Q: What are the starting sequences?

A: The target is a DUF6197 family protein from Streptomyces: MTPEEIDSQARQALLDAAEVIGRDGWHQGAYYSGHTYGPEADGTEAALHAPVCAIGSIRRALWGEACVPLRIWGSPQVRVALHAEKLLGDHVGACVPDWNDKRERTAEDVILAMKQTAHGE

The starting minibinder is: DEFDLKDLLELFKELAKQTSDKEIRKIIKSFISLLKNKELDKKTFKKAKALFKQAEKLYKKFGNKYYIHDMVSLVYIFIRIVLR

This is the structural model for those sequences.
Amino acid sequence: MTPEEIDSQARQALLDAAEVIGRDGWHQGAYYSGHTYGPEADGTEAALHAPVCAIGSIRRALWGEACVPLRIWGSPQVRVALHAEKLLGDHVGACVPDWNDKRERTAEDVILAMKQTAHGE
Amino acid sequence: DEFDLKDLLELFKELAKQTSDKEIRKIIKSFISLLKNKELDKKTFKKAKALFKQAEKLYKKFGNKYYIHDMVSLVYIFIRIVLR
């Protein structure tokens, strides 16, 4: 996959992630609401539909889960996700988890930032 | 394409850029240094195992705190490649 294809798919993933937040709800503090110690719960029906943070929404948009299963780490989709996360961080001027978790942050802030990032502002 | 040490190095580098946690970044940078070694010998394996224990300790303490999960996953993959 070329850098241009990764960039294009990352921008689409940000648009899709905004839809995921609108559909499933927004979360602060972890990749998804109810995310706990250990990976056993990540693939459960509850976890697949729980509210997600900005990072978790991008990942759910790409492979259906808010975290990265071991089988996904070797896929091209991980490069797309990491690039989308980087683009968003560059746009908001901060590490995405820190920005997402600010007390004053809202779901609407995150959705708007994702759309702006996808469109190049 | 086969997931190899070069792919893993690139993923660790990206993860180090995205995390704000100094302890996570320190562990990731230690793995990056190991991955740049020309030889994956017993000395490298011993260092990797020690770093894995540090990463596992963070995972047990903080669990699902964003890039801790990702770091532990990549470290586990590194160990599997070396032991192959």
């Amino acid at each position: 996959m070329t850098p241009e294809e990764i960039d294009s798919q990352a921008r689409q993933a940000l648009l899709d992630a905004a839809e995921v937040i609108g559909r499933d709800g927004w979360h602060q503090g972890a990749y998804y609401s109810g995310h706990t110690y250990g990976p056993e719960a990540d693939g459960t029906e509850a976890a697949l539909h729980a509210p997600v943070c900005a990072i978790g929404s991008i990942r759910r948009a790409l492979w259906g889960e808010a975290c990265v299963p071991l089988r996904i780490w070797g896929s091209p989709q991980v490069r797309v996700a990491l690039h989308a996360e980087k683009l968003l961080g560059d746009h908001v001027g901060a590490c995405v988890p820190d920005w997402n978790d600010k007390r004053e942050r809202t779901a609407e802030d995150v959705i708007l930032a994702m759309k702006q990032t996808a469109h190049g502002e | 394409d086969e997931f190899d040490l070069k792919d893993l190095l690139e993923l660790f580098k990206e993860l180090a850029k995205q995390t704000s946690d100094k302890e996570i970044r320190k562990i990731i940078k230690s793995f990056i240094s190991l991955l740049k070694n020309k030889e994956l010998d017993k000395k490298t394996f011993k260092k990797a195992k020690a770093l894995f224990k540090q990463a596992e300790k963070l995972y047990k303490k903080f669990g699902n705190k964003y890039y801790i999960h990702d770091m532990v996953s990549l470290v586990y993959i590194f160990i599997r490649i070396v032991l192959r």

Q: Where do they meet?

A: The binder's first helix lies along target Arg79 and Leu82, and its fourth covers target Trp73 and Leu70. Binder Tyr66 nestles between target residues 29–31 and Pro97, while binder Asp70 forms a salt bridge with target Arg59. All structures and effects here are computational predictions about the interface, not measurements.

Q: What do the binder swaps Phe3His, Gln18Arg and Tyr67Glu do?

A: Together they are predicted to be strongly deleterious. His3 loses phenylalanine's contact with target Trp73 and Gly74, and Glu67 lets go of target Tyr31 and Pro97. Arg18 trades a hydrogen bond to target Leu82's backbone for contact with Glu85. Lost aromatic packing is a plausible cause.

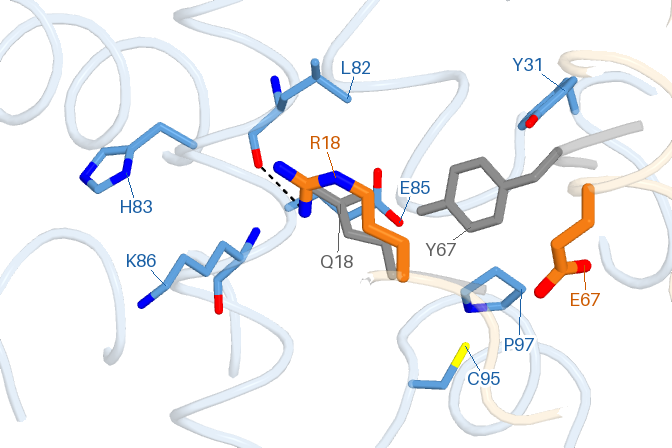
Gln18Arg and Tyr67Glu near target Tyr31, Leu82, Glu85 and Pro97, with old side chains gray, new ones orange and target residues blue. In every panel, a dashed line is a polar contact in that particular model; the text counts only contacts that most of the models share.

Q: And Glu14Asp, Ser20Glu and Ile77Tyr?

A: This variant is predicted to be damaging. The shorter Asp14 no longer reaches target Leu82, and Glu20 loses serine's hydrogen bond to target Asp98, which may repel it. Tyr77 keeps target Trp73 but exchanges Leu70 for Gly74.

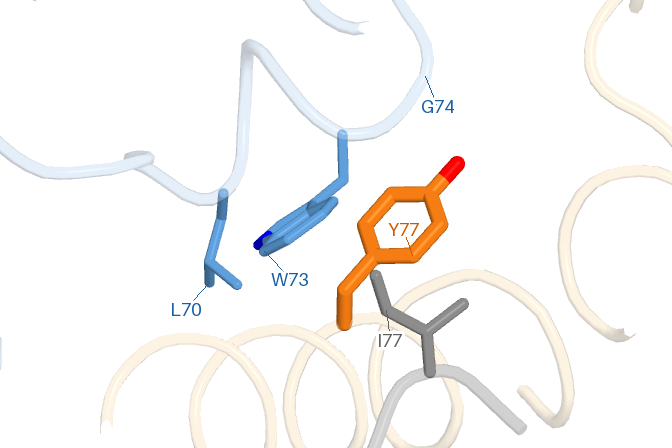
Ile77Tyr with target Leu70, Trp73 and Gly74.

Q: What about Lys6Asp with Ser73Asn?

A: The pair is predicted to be neutral. Position 6 stays off the interface. Asn73 still meets target Trp73, adding contact with Leu70 and a hydrogen bond to Val68's backbone, but binder Tyr67 loses its bond to target Tyr31.

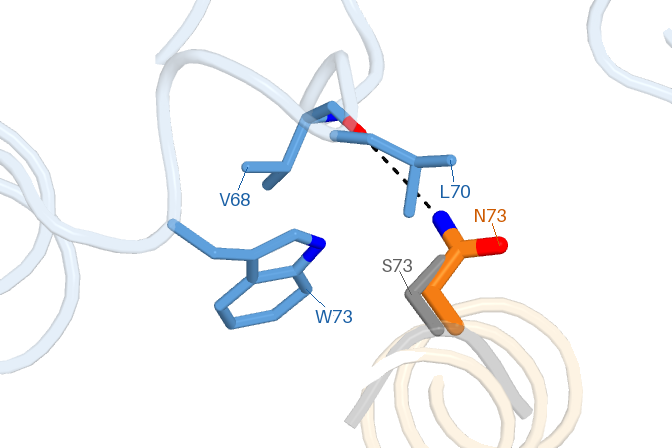
Ser73Asn with target Val68, Leu70 and Trp73.

Q: How do Tyr67Val and Leu74Asp fare?

A: They are predicted to be severely damaging, and no reliable binding arrangement emerges. In the parent sequence, Tyr67 rests against target Pro97 and Leu74 against target Trp73. Shrinking the first or charging the second could disrupt that nonpolar packing.

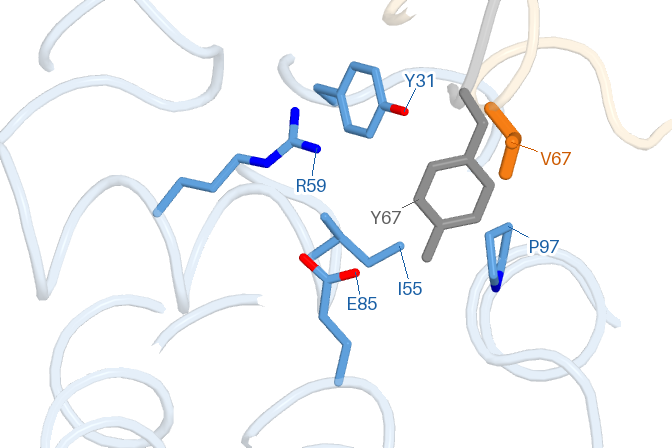
Tyr67Val with target Tyr31, Ile55 and Pro97.

Q: What happens with Asp4Thr, Tyr66Arg and Ile77Leu?

A: All three are predicted to be tolerated together, with no gain. Arg66 loses tyrosine's hydrogen bonds to the target backbone at Gly29 and Ala30, but fills the same pocket and forms a salt bridge with Asp101, perhaps compensating. Leu77 keeps target Trp73 but not Leu70, and position 4 makes no lasting contact.

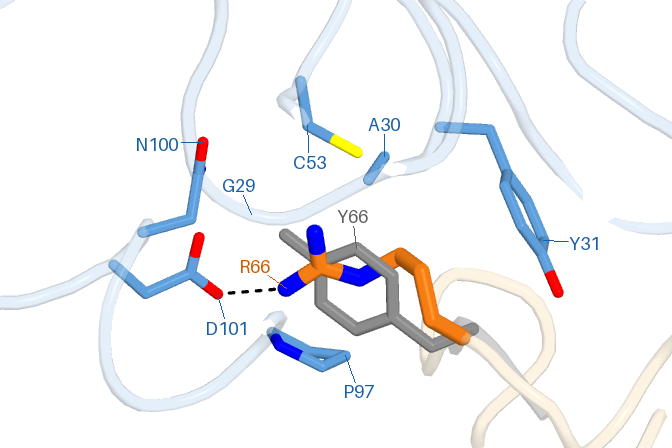
Tyr66Arg with target Gly29, Ala30, Pro97 and Asp101.

Q: And Glu10Leu, Tyr67Phe and Leu74Val?

A: The combination is predicted to be highly deleterious, leaving the binder's placement uncertain. Leucine cannot reproduce Glu10's salt bridge with target Arg79, Phe67 lacks the hydroxyl, and Val74 has less reach toward target Trp73. Positions 67 and 74 again change together, so their effects cannot be separated.

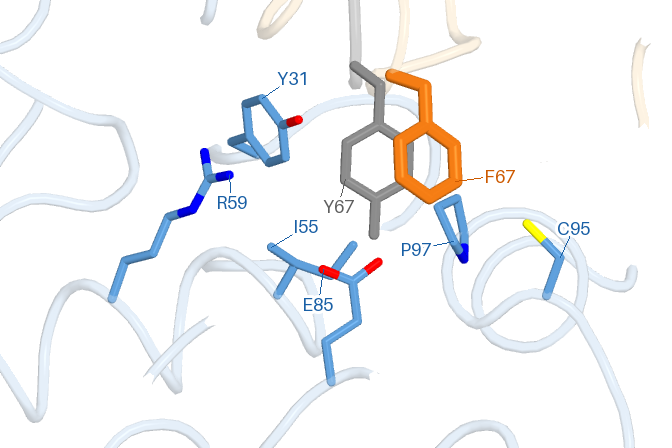
Tyr67Phe with target Tyr31, Glu85 and Pro97.

Q: What do Tyr66Gln and Ser73Asn do?

A: Their effect is predicted to be neutral. Gln66 gives up tyrosine's whole pocket for a hydrogen bond to target Asp98, while Asn73 touches target Leu70 as well as Trp73. The contacts do not explain why leaving the pocket costs so little.

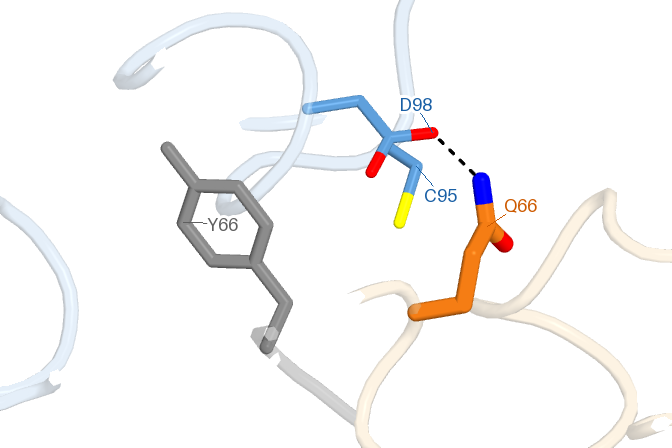
Tyr66Gln near target Cys95 and Asp98, with the old binder overlaid on the new pose.

Q: What about Asp1Gln with Gln18Ile?

A: This pair is predicted to be beneficial and becomes the parent sequence. Ile18 exchanges the hydrogen bond to target Leu82's backbone for contact with Lys86, whose long carbon chain may suit a nonpolar neighbor. Binder Tyr67 gains a hydrogen bond to target Glu85. Position 1 has no stable contact before or after.

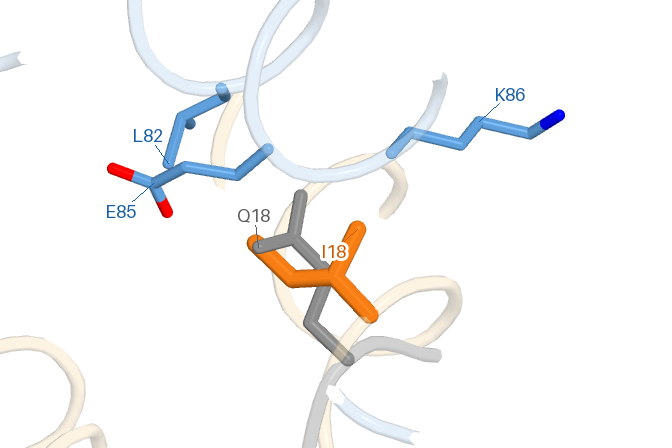
Gln18Ile with target Leu82, Glu85 and Lys86.

Q: How do Asp7Trp, Ile18Leu and Ile77Leu fare?

A: They are predicted to be advantageous, and all carry forward. Asp7 has no persistent partner in the parent sequence, whereas Trp7 lies across target Gly74, Ser75, Pro76 and Arg79 and hydrogen-bonds to Trp73's backbone. Leu18 extends from target Lys86 to Leu82 and Glu85, and Leu77 adds target Leu70 to Trp73. Broader packing probably helps, though no single swap can take the credit.

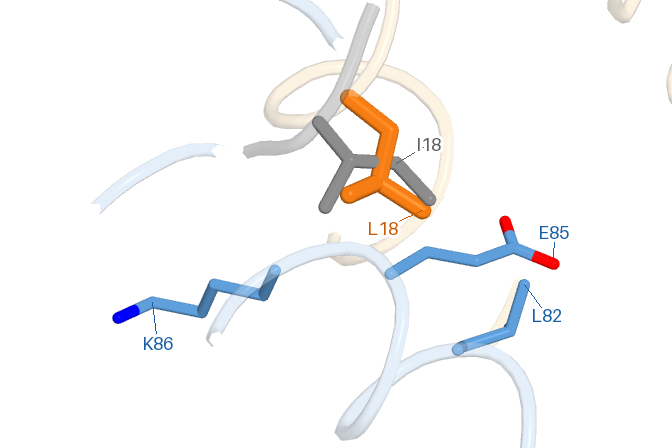
Ile18Leu with target Leu82, Glu85 and Lys86.

Q: And Asp70Ile with Leu77Phe?

A: This variant is predicted to be severely deleterious, with no dependable model of the complex. Isoleucine can supply neither Asp70's salt bridge with target Arg59 nor its hydrogen bond to Tyr31. The bulkier Phe77 might also crowd target Leu70 and Trp73.

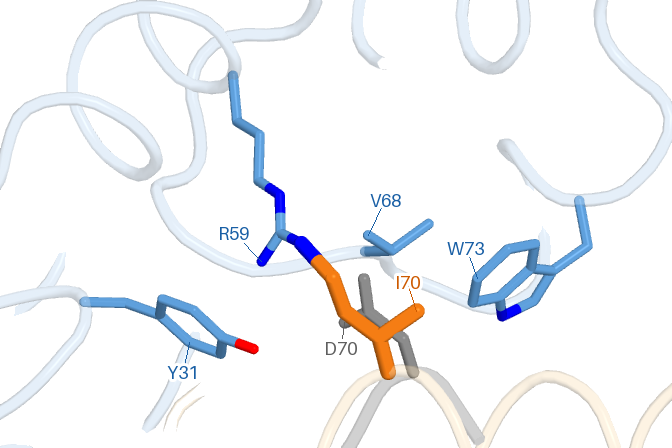
Asp70Ile with target Tyr31, Arg59 and Trp73.

Q: What happens with Glu14Met and Leu74Phe?

A: The swaps are predicted to be damaging. Met14 still touches target Arg79 and Leu82 but lacks glutamate's salt bridge to Arg79. Phe74 meets target Trp73, as leucine does, while binder Asn64 loses its hydrogen bonds to target His35. Either the missing charge or the extra bulk could be responsible.

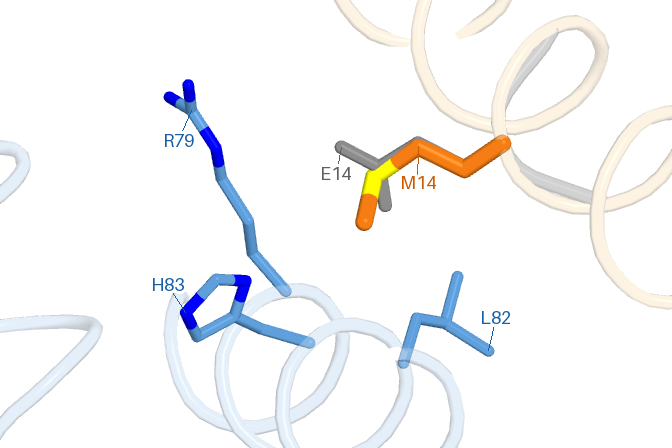
Glu14Met with target Arg79 and Leu82.

Q: What about Leu18Phe, Gly63Leu and Asn64Gln?

A: Together they are predicted to be deleterious. Phe18 keeps leucine's partners, Leu63 only grazes target Tyr37, and Gln64 loses target Thr36 and part of the hydrogen bonding to His35. Binder Glu14 also parts from target Arg79, suggesting that the larger side chains shift the fit.

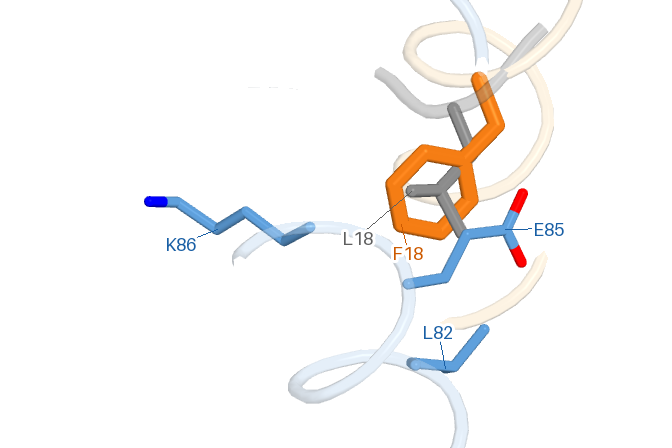
Leu18Phe with target Leu82, Glu85 and Lys86.

Q: What do Trp7Asp and Tyr66Arg do?

A: They are predicted to be tolerated, without improving on the parent sequence. Asp7 replaces tryptophan's broad contact with a salt bridge to target Arg79, and Arg66 again pairs with target Asp101. Charge pairing may offset the lost contacts, so Trp7 does not appear essential.

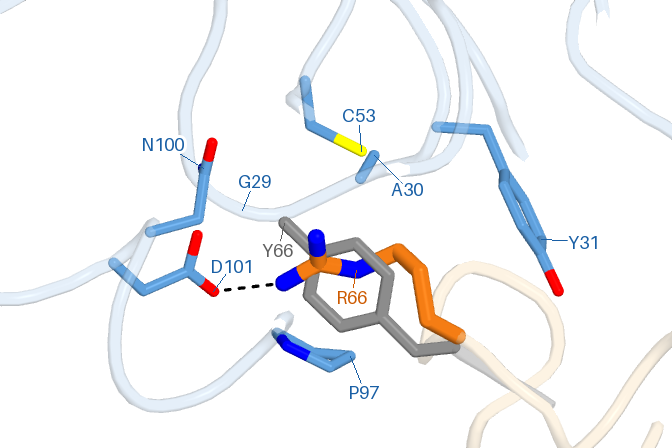
Tyr66Arg with target Tyr31, Pro97 and Asp101.

Q: And Gln1Asn with Tyr59Phe?

A: This variant is predicted to be neutral. Position 1 merely brushes target Gly74 either way. Phe59 loses tyrosine's contact with target Tyr37 and only skims Gly38, suggesting that this edge contributes little.

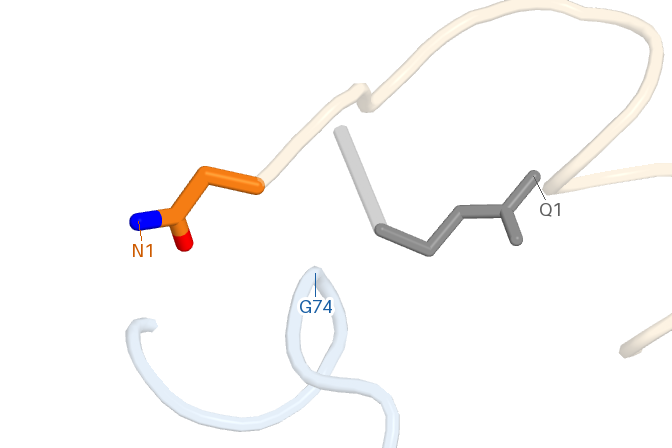
Gln1Asn near target Gly74, with the old binder overlaid on the new pose.

Q: How do Ala16Arg and His69Gly fare?

A: The pair is predicted to be beneficial, and both swaps enter the parent sequence. Position 16 stays clear of the target, and Gly69 removes a side chain that only brushes target Tyr31, His35 and nearby residues. Binder Lys17 gains contact with target Lys86. Relief of crowding is possible, but the contacts offer no clear explanation.

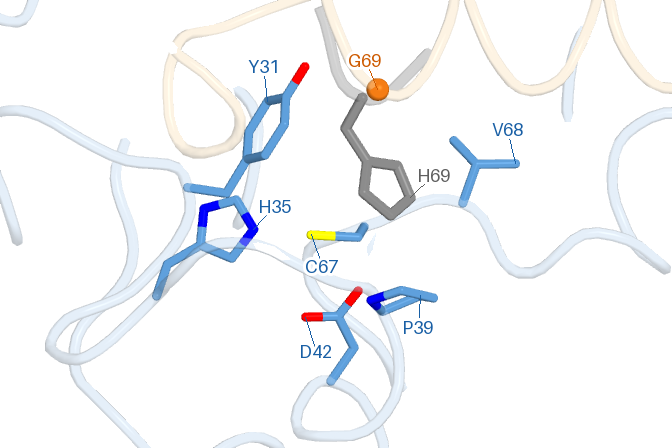
His69Gly with target Tyr31, His35, Cys67 and Val68.

Q: What about Tyr66Arg with Ile68Val?

A: These swaps are predicted to be neutral. Arg66 once more trades tyrosine's hydrogen bonds for a salt bridge with target Asp101, and also reaches Ile55. Position 68 does not engage the target, which supports arginine as an even exchange at 66.

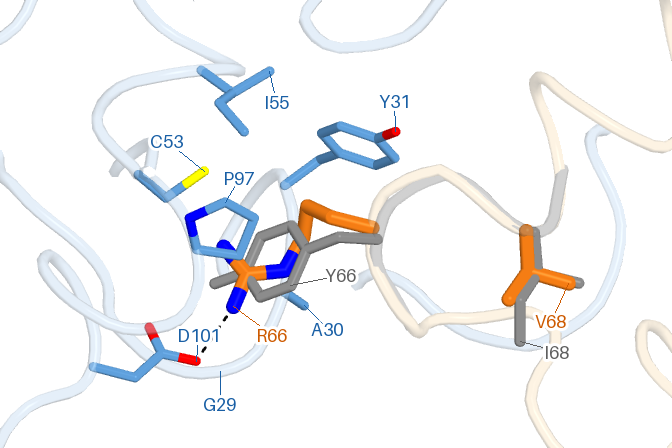
Tyr66Arg and Ile68Val with target Tyr31, Ile55, Pro97 and Asp101.

Q: What happens with Glu14Arg, Leu18Asp and Lys60Arg?

A: The set is predicted to be strongly damaging. Arg14 loses the salt bridge with target Arg79 and bonds to Leu82's backbone instead. Asp18 gives up leucine's packing and puts a negative charge beside target Glu85. These mismatched charges probably outweigh Arg60's new hydrogen bond to target Tyr37.

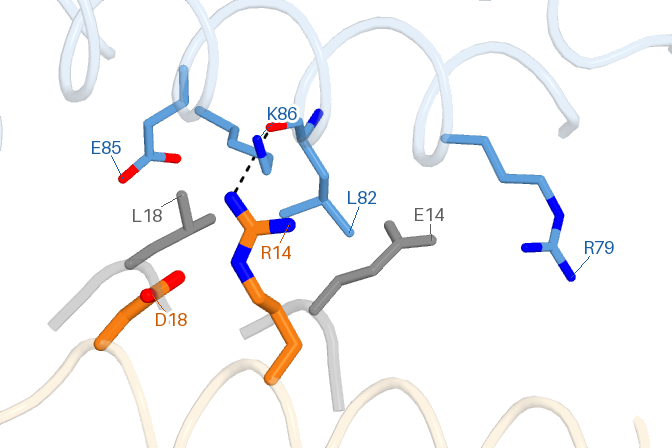
Leu18Asp and Glu14Arg with target Arg79, Leu82, Glu85 and Lys86.

Q: And Leu11Gln, Gly63Ala and Tyr66Phe?

A: They are predicted to be highly deleterious. Gln11 loses leucine's close fit against target Val78 and Arg79, and binder Trp7 loses its bond to target Trp73. Ala63 touches target Tyr37. Phe66 stays in the pocket without tyrosine's hydrogen bonds, but other variants tolerate losing those, making the polar Gln11 a reasonable suspect.

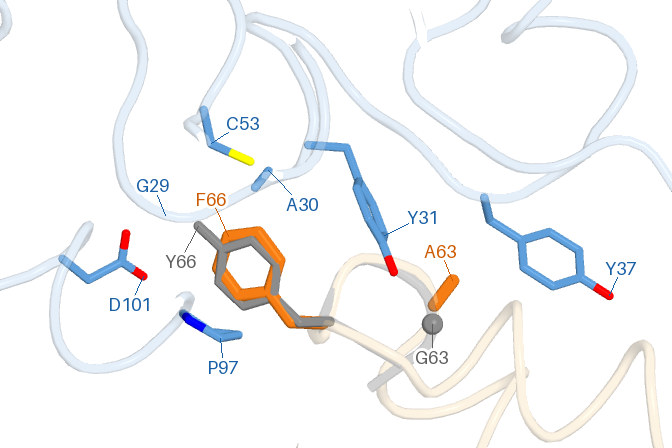
Tyr66Phe and Gly63Ala with target Gly29, Ala30, Tyr37 and Asp101.

Q: Which design is best overall?

A: The one carrying Asp1Gln, Asp7Trp, Ala16Arg, Gln18Leu, His69Gly and Ile77Leu: QEFDLKWLLELFKELRKLTSDKEIRKIIKSFISLLKNKELDKKTFKKAKALFKQAEKLYKKFGNKYYIGDMVSLVYLFIRIVLR

Its interface is modelled with confidence, and the combined swaps are predicted to be strongly advantageous relative to the start.

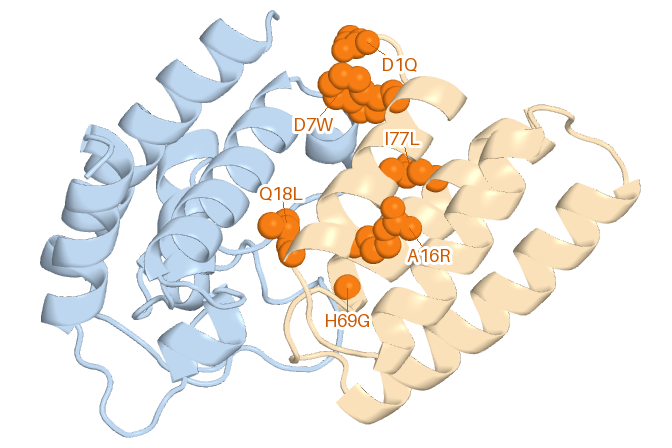
The whole final complex, with the target pale blue, the binder pale orange and changed side chains as orange spheres.

Q: What does this target want from a binder?

A: The predictions favor nonpolar packing flanked by matched charges, although grouped swaps leave individual roles uncertain. Binder Phe3, Leu74 and Leu77 surround target Trp73, while Leu11 and Leu18 follow the target helix from Val78 to Lys86. Acidic Glu14 and Asp70 pair with target Arg79 and Arg59, and Tyr67 links target Tyr31, Pro97 and Glu85.

There is more freedom at binder position 7 (tryptophan or aspartate), 66 (tyrosine, arginine or glutamine) and 73 (serine or asparagine), and glycine suits 69. The predictions argue against removing the acids at 14 and 70, putting acids at 18 or 20 near the target's own, making 11 polar, replacing Tyr67 or Leu74, and placing aromatic rings at 18 or 77.